Biochemist: The target is DNA-directed RNA polymerases I, II, and III subunit rpabc3, from Dictyostelium discoideum.

Target sequence: MTSILFEDTFEVKEIDPDGKKFDRVSRFVCYSENYEMDLQIDIATHIYPLGHERFKMVLASSLNLDGSSDNSGSYDTNKPSLADKYDYVMYGKIFKYQKENSSSKVSVFASFGGLLVLLQGDPRYLPGIELDARIYLLIKKA

Starting antibody Fv, numbered sequentially along each chain: VH: QVQLVQSGAEVKKPGASVKVSCKASGYDFTSHFLHWVRQAPGQGLEWMGYIFVFFGLIKYNEKFRGKATMTSDTSASTAYMELSSLRSDDTAVYYCARDKRPYNGFYYWGQGTTVTVSS VL: DIVMTQSPSTLSASVGDRVTITCKASQDVKYKVAWYQQKPGKAPKLLISDATTLESGVPSRFSGSGSGTEFTLTISSLQPDDFATYFCQQALESPFTFGQGTKLEIK

Structure prediction before any mutation:
């Protein structure tokens, strides 16, 4: 059993295309290398600076490496964790899941403490991504 | 088959406005960047901006902010660009264009729309 | 804005010649450069993407090279059909800027 629901490498295409909304957050428009996903992601750039570069992104149901559930959302820093392999981790919720009328793609909307993430692509590559699911989003430089 | 078909040539007087259309076919109109590019007579190419319907994004080259207004009609798979307060230096060929992959160069081009502004 | 500077502005050459057109970016654009051919009265045609990737249907005598701030388009054996104006473009970030163009004239 795997806790990883989706992973790909993304390239940043635009930074703050609508102008900067918050001092310490930037909005990134990205495109994935393998699964042709369109991504818009808000990142706390004062904590995790990101430019026009590539990054690996993972969506996971749990940080436990054995695939077991995270029963309380507690994180035990003394045990090996998926987060140990990544530079930036957010915990959040899928609040909208939508099929586009003229497309085989789905649109996934998630919030991570008020930071918005939009992901669009072929649902065959997004198993386990469902409305109201709680997920971790993990990033490292590629 | 991806196609971009633009509206016909326009002749306008200074101070008028013009609206150029670009009808897209052969792909999901909402899921790709659609760009506008102009070329003044005997000159090079200038990127004017893009629209990406799924993300609700419209971005202008700052040079054209206030001059150009980009819109779309998703039900007709058609993008529009309106130029206001036309001046003689707005005389150009206006193209719509689409990349194959985001930010990978413009593979698909409309045939161009010539806008002539003269007194 | 990233400025793309092409050289030469005009190039005269004979059929069979090897022709090189250079494009310099005002800052690092990595490999994100495209090359276009434009004939009079026609829309531009994409020849090369990502600095080196030949687009489908483009003759193999066309090639691209470079990264960072310097890029070249090479035509290895010039043909009569290659008379046109050539543009480079950076595709890294908006505004997507073009070089001023190189007019290739066949002697």
């Amino acid at each position: 059993m795997t806790s990883i629901l989706f992973e790909d490498t993304f390239e940043v295409k635009e930074i703050d295309p609508d102008g900067k909304k918050f001092d310490r957050v930037s909005r990134f428009v990205c495109y994935s290398e393998n699964y042709e996903m369109d991504l818009q992601i808000d990142i706390a750039t004062h904590i995790y600076p990101l430019g026009h570069e590539r990054f690996k992104m993972v969506l996971a149901s749990s940080l436990n490496l054995d695939g077991s559930s995270d029963n309380s959302g507690s994180y035990d820093t003394n045990k090996p964790s998926l987060a140990d392999k990544y530079d930036y981790v957010m915990y959040g919720k899928i609040f909208k899941y939508q099929k586009e009328n003229s497309s085989s793609k789905v649109s996934v909307f998630a919030s991570f403490g008020g930071l918005l993430v939009l992901l669009q692509g072929d649902p065959r590559y997004l198993p386990g991504i469902e409305l109201d699911a709680r997920i971790y989003l993990l990033i490292k430089k590629a | 088959q991806v196609q971009l078909v633009q509206s016909g040539a326009e002749v306008k007087k200074p101070g008028a406005s013009v609206k150029v259309s670009c009808k897209a076919s052969g792909y999901d109109f909402t899921s790709h960047f659609l760009h506008w590019v102009r070329q003044a007579p005997g000159q090079g190419l200038e990127w004017m901006g893009y629209i990406f319907v799924f993300f609700g994004l419209i971005k202008y080259n700052e040079k054209f902010r206030g001059k150009a207004t980009m819109t779309s009609d998703t039900s007709a798979s058609t993008a529009y660009m309106e130029l206001s307060s036309l001046r003689s230096d707005d005389t150009a060929v206006y193209y719509c264009a689409r990349d194959k992959r985001p930010y990978n160069g413009f593979y698909y081009w409309g045939q161009g729309t010539t806008v002539t502004v003269s007194s | 804005d990233i400025v793309m500077t092409q050289s030469p502005s005009t190039l005269s050459a004979s059929v069979g010649d090897r022709v090189t057109i250079t494009c310099k970016a005002s800052q690092d654009v990595k490999y994100k450069v495209a090359w276009y051919q434009q004939k009079p009265g026609k829309a531009p045609k994409l020849l090369i993407s990502d600095a080196t990737t030949l687009e489908s249907g483009v003759p193999s005598r066309f090639s691209g090279s470079g990264s960072g701030t310097e890029f070249t388009l090479t035509i290895s054996s010039l043909q009569p059909d290659d008379f046109a104006t050539y543009f480079c473009q950076q595709a890294l970030e908006s505004p997507f800027t073009f070089g001023q163009g190189t007019k290739l004239e066949i002697k």

All structures and effects on binding here are computed predictions, not measurements.

What does F to D at heavy position 52 do?

Structural biologist: It ranks far lower. Heavy F52, in CDR-H2, only grazes target D38, and with aspartate there is no reliable pose. Repulsion between the two carboxylates is a plausible cause.

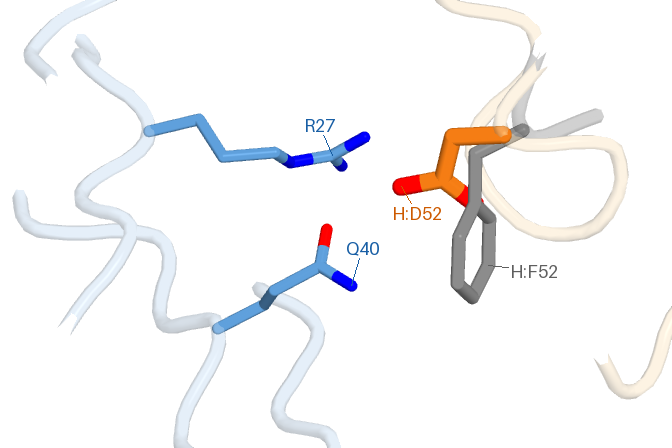
F to D at heavy 52, old binder overlaid on the new pose, with the old side chain gray, the new orange, and target R27 and Q40 blue. In every panel, a dashed line is a polar contact in that particular model; the discussion ignores those that don't recur across predictions.

Biochemist: And S to K at heavy position 31?

Structural biologist: That is expected to hurt badly. Heavy S31, in CDR-H1, hydrogen-bonds to target Q120. The mutant cannot be placed confidently, perhaps because lysine is too long for the site.

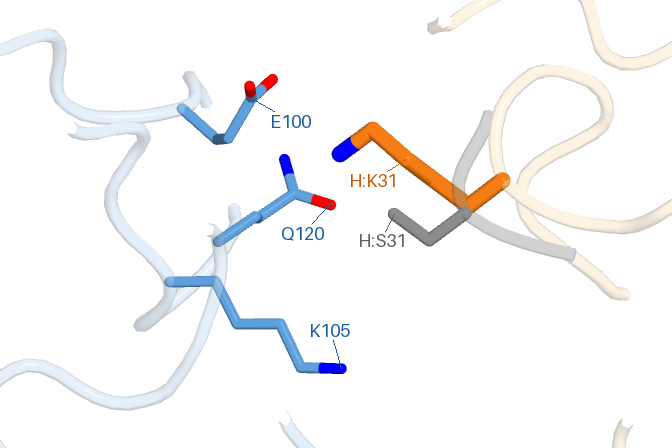
S to K at heavy 31, with target E100, K105 and Q120.

Biochemist: What about F to R at heavy position 52?

Structural biologist: It is expected to enhance affinity, and this mutant becomes the parent. Arginine forms a salt bridge with target D38, suggesting that complementary charge helps. Heavy F54 gains packing against target L118 and L119, and heavy R101 against target Y31, although heavy S31 loses its bond to target Q120.

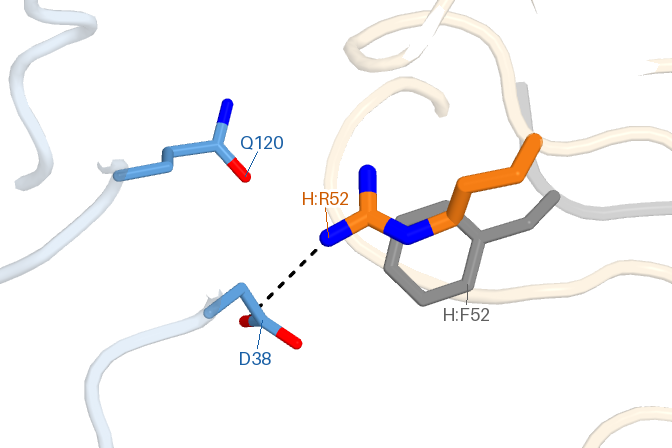
F to R at heavy 52, with target D38 and Q120.

Biochemist: How does S to H at heavy position 31 fare?

Structural biologist: It ranks far below the parent. Serine now sits lightly against target D38, K105 and Q120. Histidine yields no dependable pose, so its ring may crowd them.

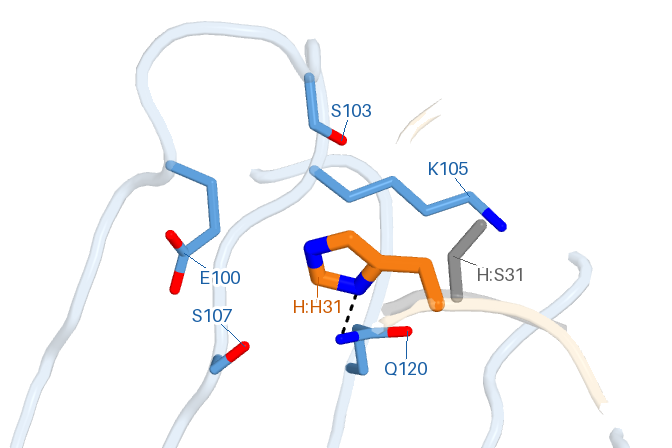
S to H at heavy 31, with target E100, S103, K105, S107 and Q120.

Biochemist: Take F to W at heavy position 33 with Y to N at heavy 50.

Structural biologist: The rank barely moves, so the parent stays. Either ring at heavy 33 just brushes target V29. Heavy N50 gives up tyrosine's packing and hydrogen bond with target E14, and heavy K59 loses its salt bridge there. New contacts, including light K32 pairing with target E11, may compensate.

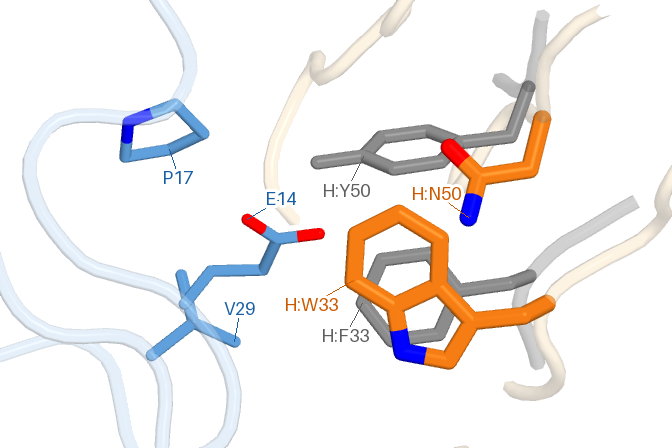
Y to N at heavy 50 and F to W at heavy 33, with target E14, P17 and V29.

Biochemist: What of L to I at heavy position 57, P to I at heavy 102 and S to K at light 94?

Structural biologist: Together they are expected to reduce affinity sharply. In the parent, heavy L57 rests on target P17, heavy P102 rests on target Y31, and light S94 hydrogen-bonds to target E14. The mutant has no trustworthy pose to show which contact suffers.

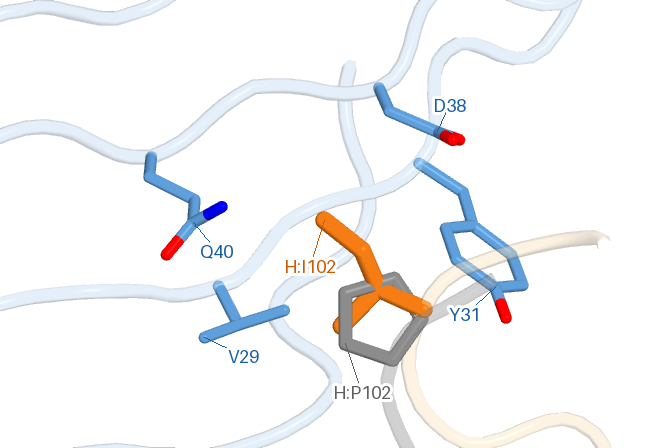
P to I at heavy 102, old binder overlaid on the new pose, with target V29, Y31, D38 and Q40.

Biochemist: And S to K at light position 94 alone?

Structural biologist: It also ranks far lower, so this edit suffices to unsettle the pose. Lysine might seem a natural partner for target E14, but this CDR-L3 site probably suits serine's short hydrogen-bonding reach.

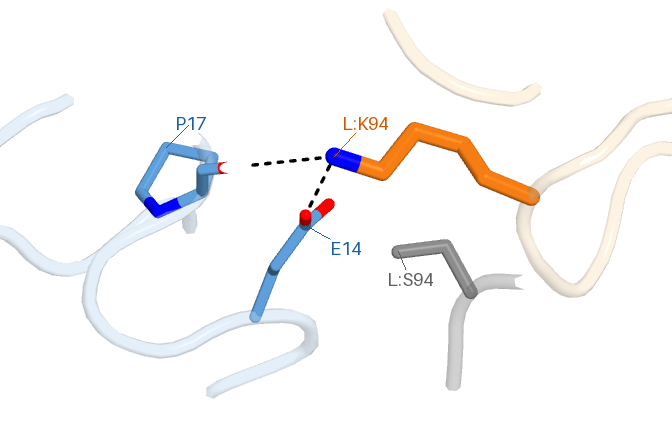
S to K at light 94, with target E14 and P17.

Biochemist: How about S to A at heavy position 31 with E to T at light 93?

Structural biologist: The pair is expected to hurt. Alanine keeps serine's glancing contacts, and neither residue at light 93 steadily engages the target. Heavy D28 ends up near the like-charged target E100, and heavy Y50 loses packing against target E14. Either could matter, but neither edit can be singled out.

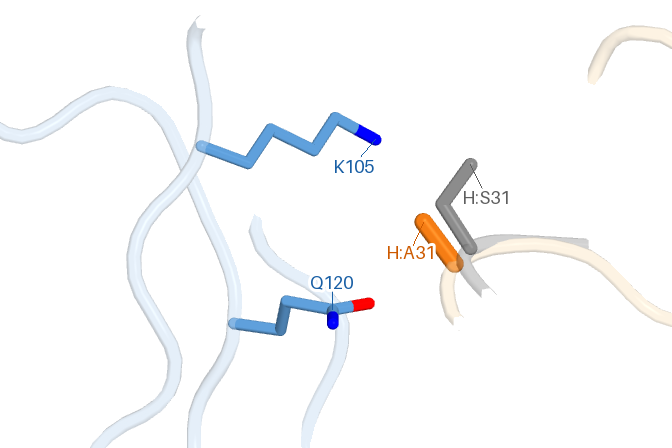
S to A at heavy 31, with target K105 and Q120.

Biochemist: What does R to W at heavy position 101 give?

Structural biologist: It ranks about level and is not kept. In CDR-H3, tryptophan retains arginine's packing against target Y31, extends over target E36, M37 and D38, and hydrogen-bonds to the backbone of target S32. Heavy F54 meanwhile loses packing against target F109 and L118, which may cancel the gain.

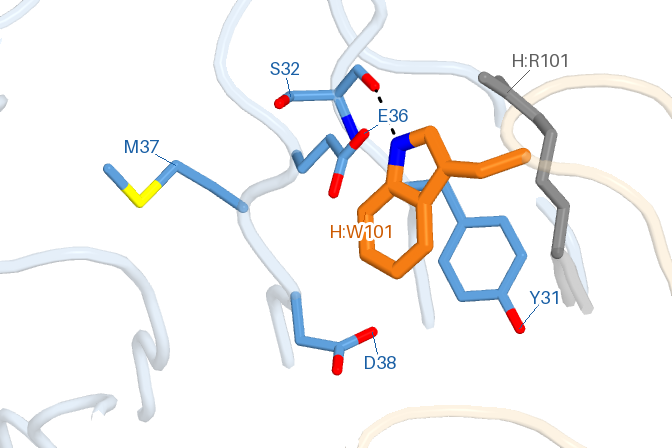
R to W at heavy 101, with target Y31, S32, E36, M37 and D38.

Biochemist: Consider R to H at heavy position 52, K to R at light 30 and E to Q at light 55.

Structural biologist: That mutant ranks lower. Heavy 52 loses its salt bridge with target D38, and heavy Y50 lets go of target E14. Light 30 gains a salt bridge with target E11, apparently too little to compensate. Light 55 has no steady contact either way.

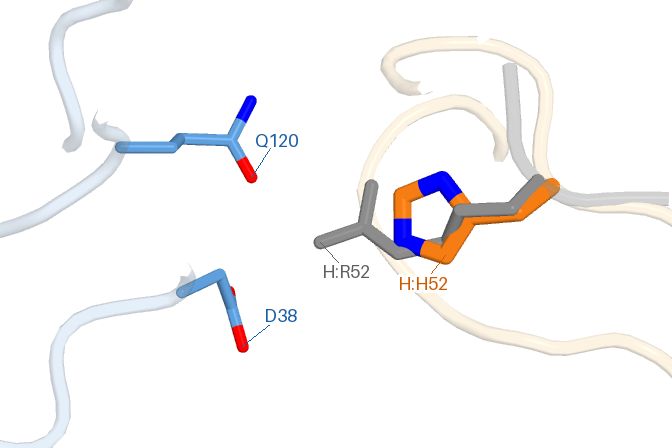
R to H at heavy 52, with target D38 and Q120.

Biochemist: And S to Q at heavy position 31?

Structural biologist: Expected affinity falls steeply. Serine's loose fit beside target D38, K105 and Q120 gives way to an uncertain pose. Glutamine, histidine and lysine differ chemically but are all larger than serine, which points to limited room.

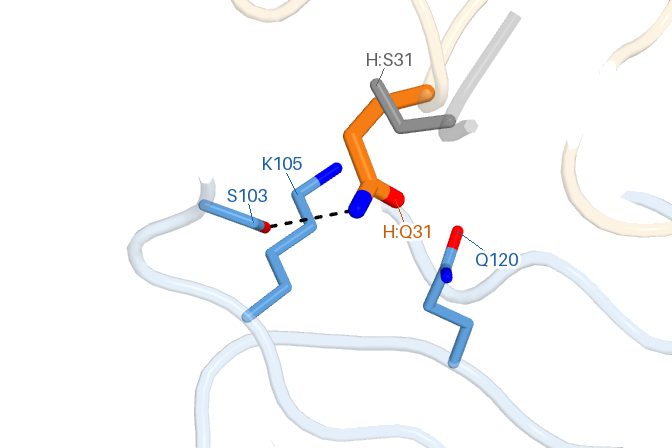
S to Q at heavy 31, with target S103, K105 and Q120.

Biochemist: What about K to S at light position 30?

Structural biologist: It is expected to make little difference, and the parent stands. Neither residue at this CDR-L1 site holds a steady target contact, which may explain the tolerance.

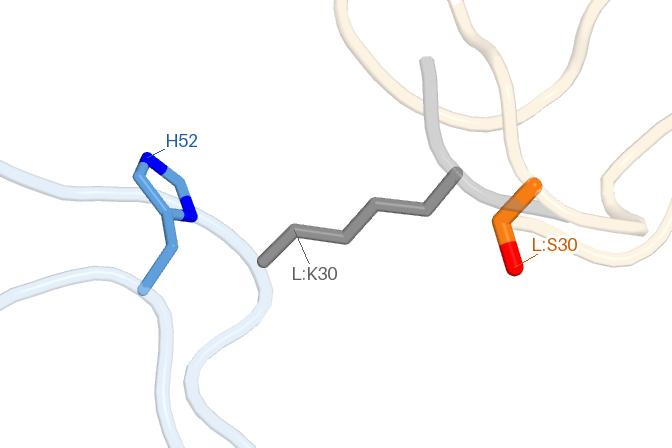
K to S at light 30, with target H52.

Biochemist: How does P to I at heavy position 102 do by itself?

Structural biologist: It ranks slightly higher and becomes the parent. The pose shifts, with isoleucine lying against target E33 where proline lay against target Y31. Heavy F33 gains packing with target E14 and Y31, while heavy D28 leaves target S103. Removing proline may let CDR-H3 settle differently.

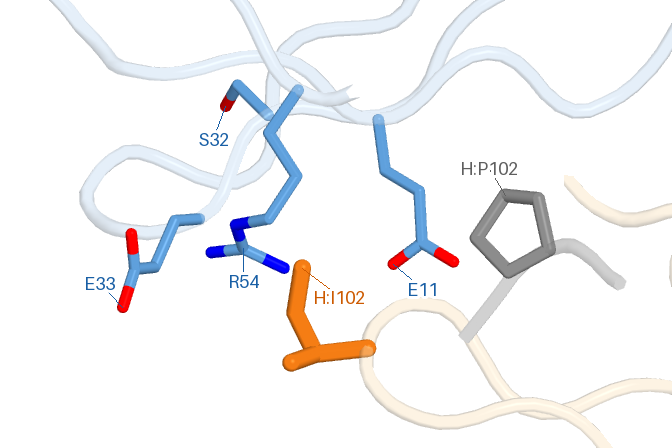
P to I at heavy 102, old binder overlaid on the new pose, with target E11, S32, E33 and R54.

Biochemist: Next, H to Y at heavy position 32 with Y to K at heavy 103?

Structural biologist: They are expected to help, and both carry forward. Heavy 32 skims target Y31 before and after. Heavy 103 goes from brushing target E11 and K13 to a backbone hydrogen bond with the latter, and heavy S31 gains a bond to target D38. Better loop seating may be responsible, though the edits' shares are unknown.

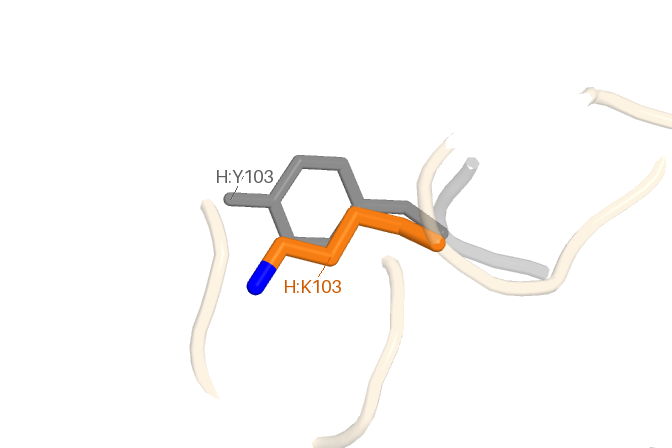
Y to K at heavy 103, with no target residue near enough to draw.

Biochemist: What of R to H at heavy position 52, K to N at heavy 100 and Y to G at heavy 107?

Structural biologist: This mutant ranks higher and is the new parent. Heavy 52 trades its salt bridge with target D38 for a hydrogen bond to target Y31, which the backbone of heavy S31 also engages. Heavy 100 loses its backbone bond to target K13, and heavy 107 has no steady contact in either form. These contacts don't clearly explain the gain, and histidine also appeared in a lower-ranked mutant.

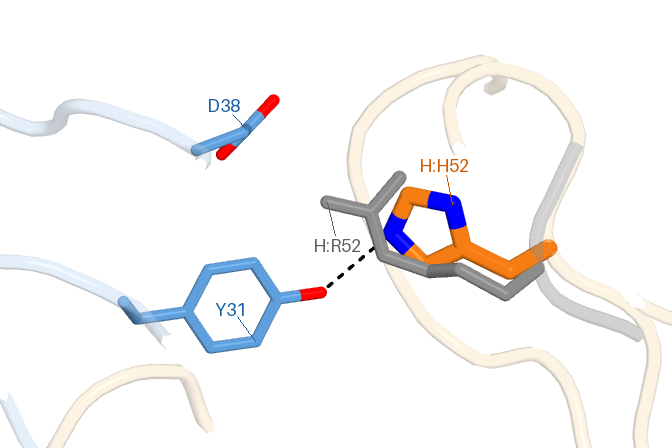
R to H at heavy 52, with target Y31 and D38.

Biochemist: And V to A at heavy position 53, N to H at heavy 104 and T to S at light 52?

Structural biologist: Expected affinity is about unchanged, so none is kept. Heavy N104 hydrogen-bonds to target E11 and K13, whereas histidine bonds to and lies against target E11 alone, perhaps an even trade. The other two sites make no lasting contact.

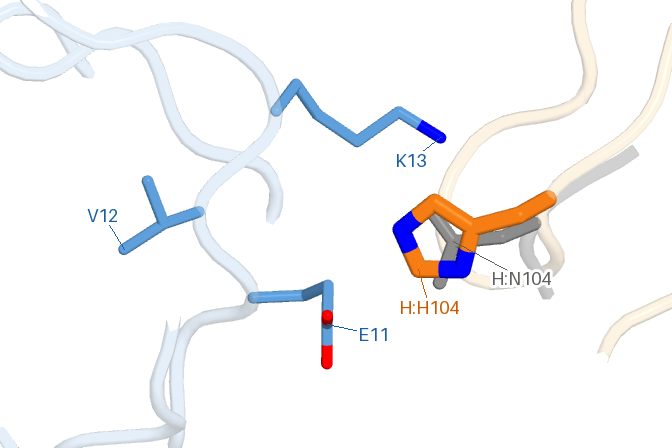
N to H at heavy 104, with target E11, V12 and K13.

Biochemist: How about F to Y at heavy position 33 with F to M at heavy 55?

Structural biologist: They are expected to reduce affinity. Heavy 33 keeps target Y31 but loses packing against target K13 and V29. Methionine keeps target V29 and D38 and adds target Y31, but no longer covers target L39 and Q40, despite a backbone bond to the latter. Heavy S31 also loses its bonds to target D38 and Q120. The phenylalanines may fit these strands better, though either edit could be responsible.

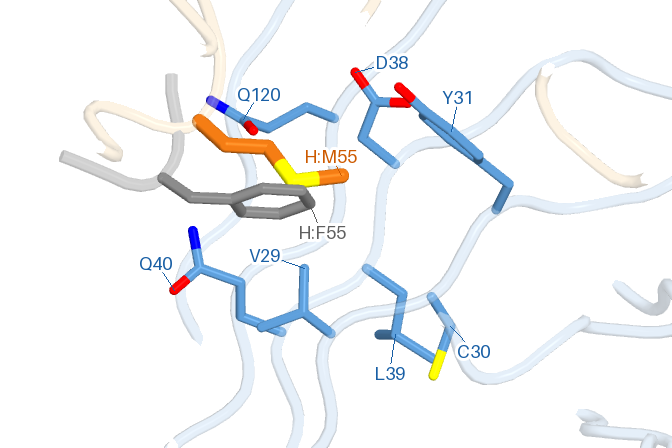
F to M at heavy 55, with target residues including V29, Y31, D38, L39 and Q40.

Biochemist: What does K to L at light position 30 do?

Structural biologist: It ranks alongside the parent, which stays. Lysine now leans on target H52, and leucine does likewise while reaching target E53. The positive charge seems dispensable.

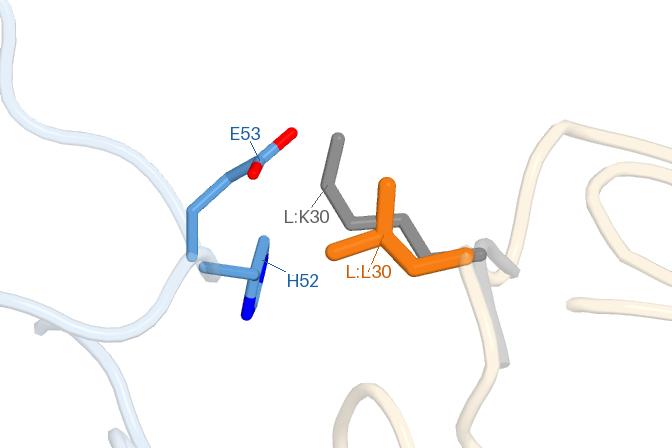
K to L at light 30, with target H52 and E53.

Biochemist: And L to F at heavy position 57 with L to H at light 92?

Structural biologist: The mutant ranks lower. Phenylalanine extends leucine's packing from target P17 to target D18 and V29, and light 92 keeps its packing and backbone bond with target H52. Light K30 loses its packing there, but the contacts offer no clear reason for the drop.

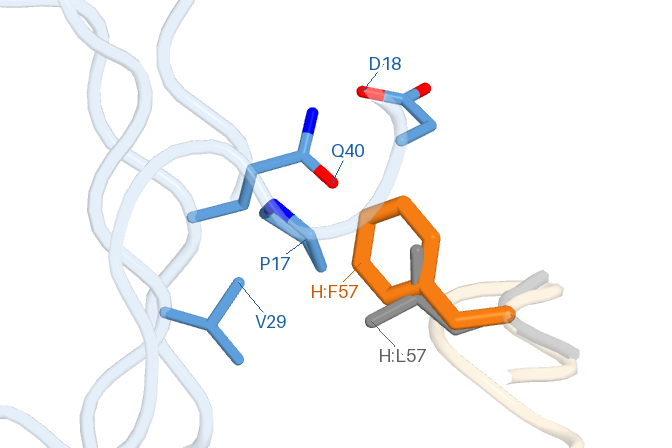
L to F at heavy 57, with target P17, D18, V29 and Q40.

Biochemist: Which design ranks highest overall?

Structural biologist: The current parent, which ranks far above the start. It carries heavy Y32, H52, N100, I102, K103 and G107, with the light chain unchanged.

Its sequence: VH: QVQLVQSGAEVKKPGASVKVSCKASGYDFTSYFLHWVRQAPGQGLEWMGYIHVFFGLIKYNEKFRGKATMTSDTSASTAYMELSSLRSDDTAVYYCARDNRIKNGFGYWGQGTTVTVSS VL: DIVMTQSPSTLSASVGDRVTITCKASQDVKYKVAWYQQKPGKAPKLLISDATTLESGVPSRFSGSGSGTEFTLTISSLQPDDFATYFCQQALESPFTFGQGTKLEIK

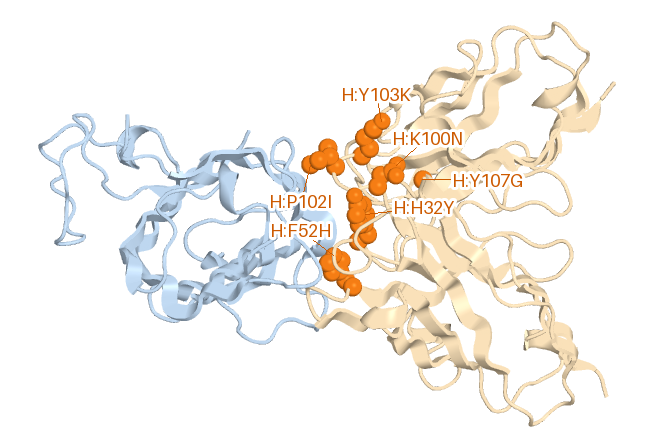
The final complex, target pale blue and binder pale orange, with side chains that differ from the start as orange spheres.

Biochemist: So what does this target want from a binder?

Structural biologist: The predictions favor aromatic packing across its strands: heavy F33 on target K13, V29 and Y31, heavy F54 on target D38 and Q120, and heavy F55 on target V29 and D38 to Q40. Aliphatic heavy L57 and I102 cover target P17 and E33, respectively.

They also favor polar partners for its acids. Target E14 meets heavy Y50, heavy K59 and light S94, and target E11 meets heavy N104 and light K32. Target D38 pairs with arginine, at heavy 52 in earlier parents and at heavy 101 in the final design, where heavy H52 bonds to target Y31.

Small serines are preferred at heavy 31 and light 94. The predictions argue against bulky residues at heavy 31, lysine at light 94 and aspartate at heavy 52, and extra contacts alone do not guarantee a higher rank.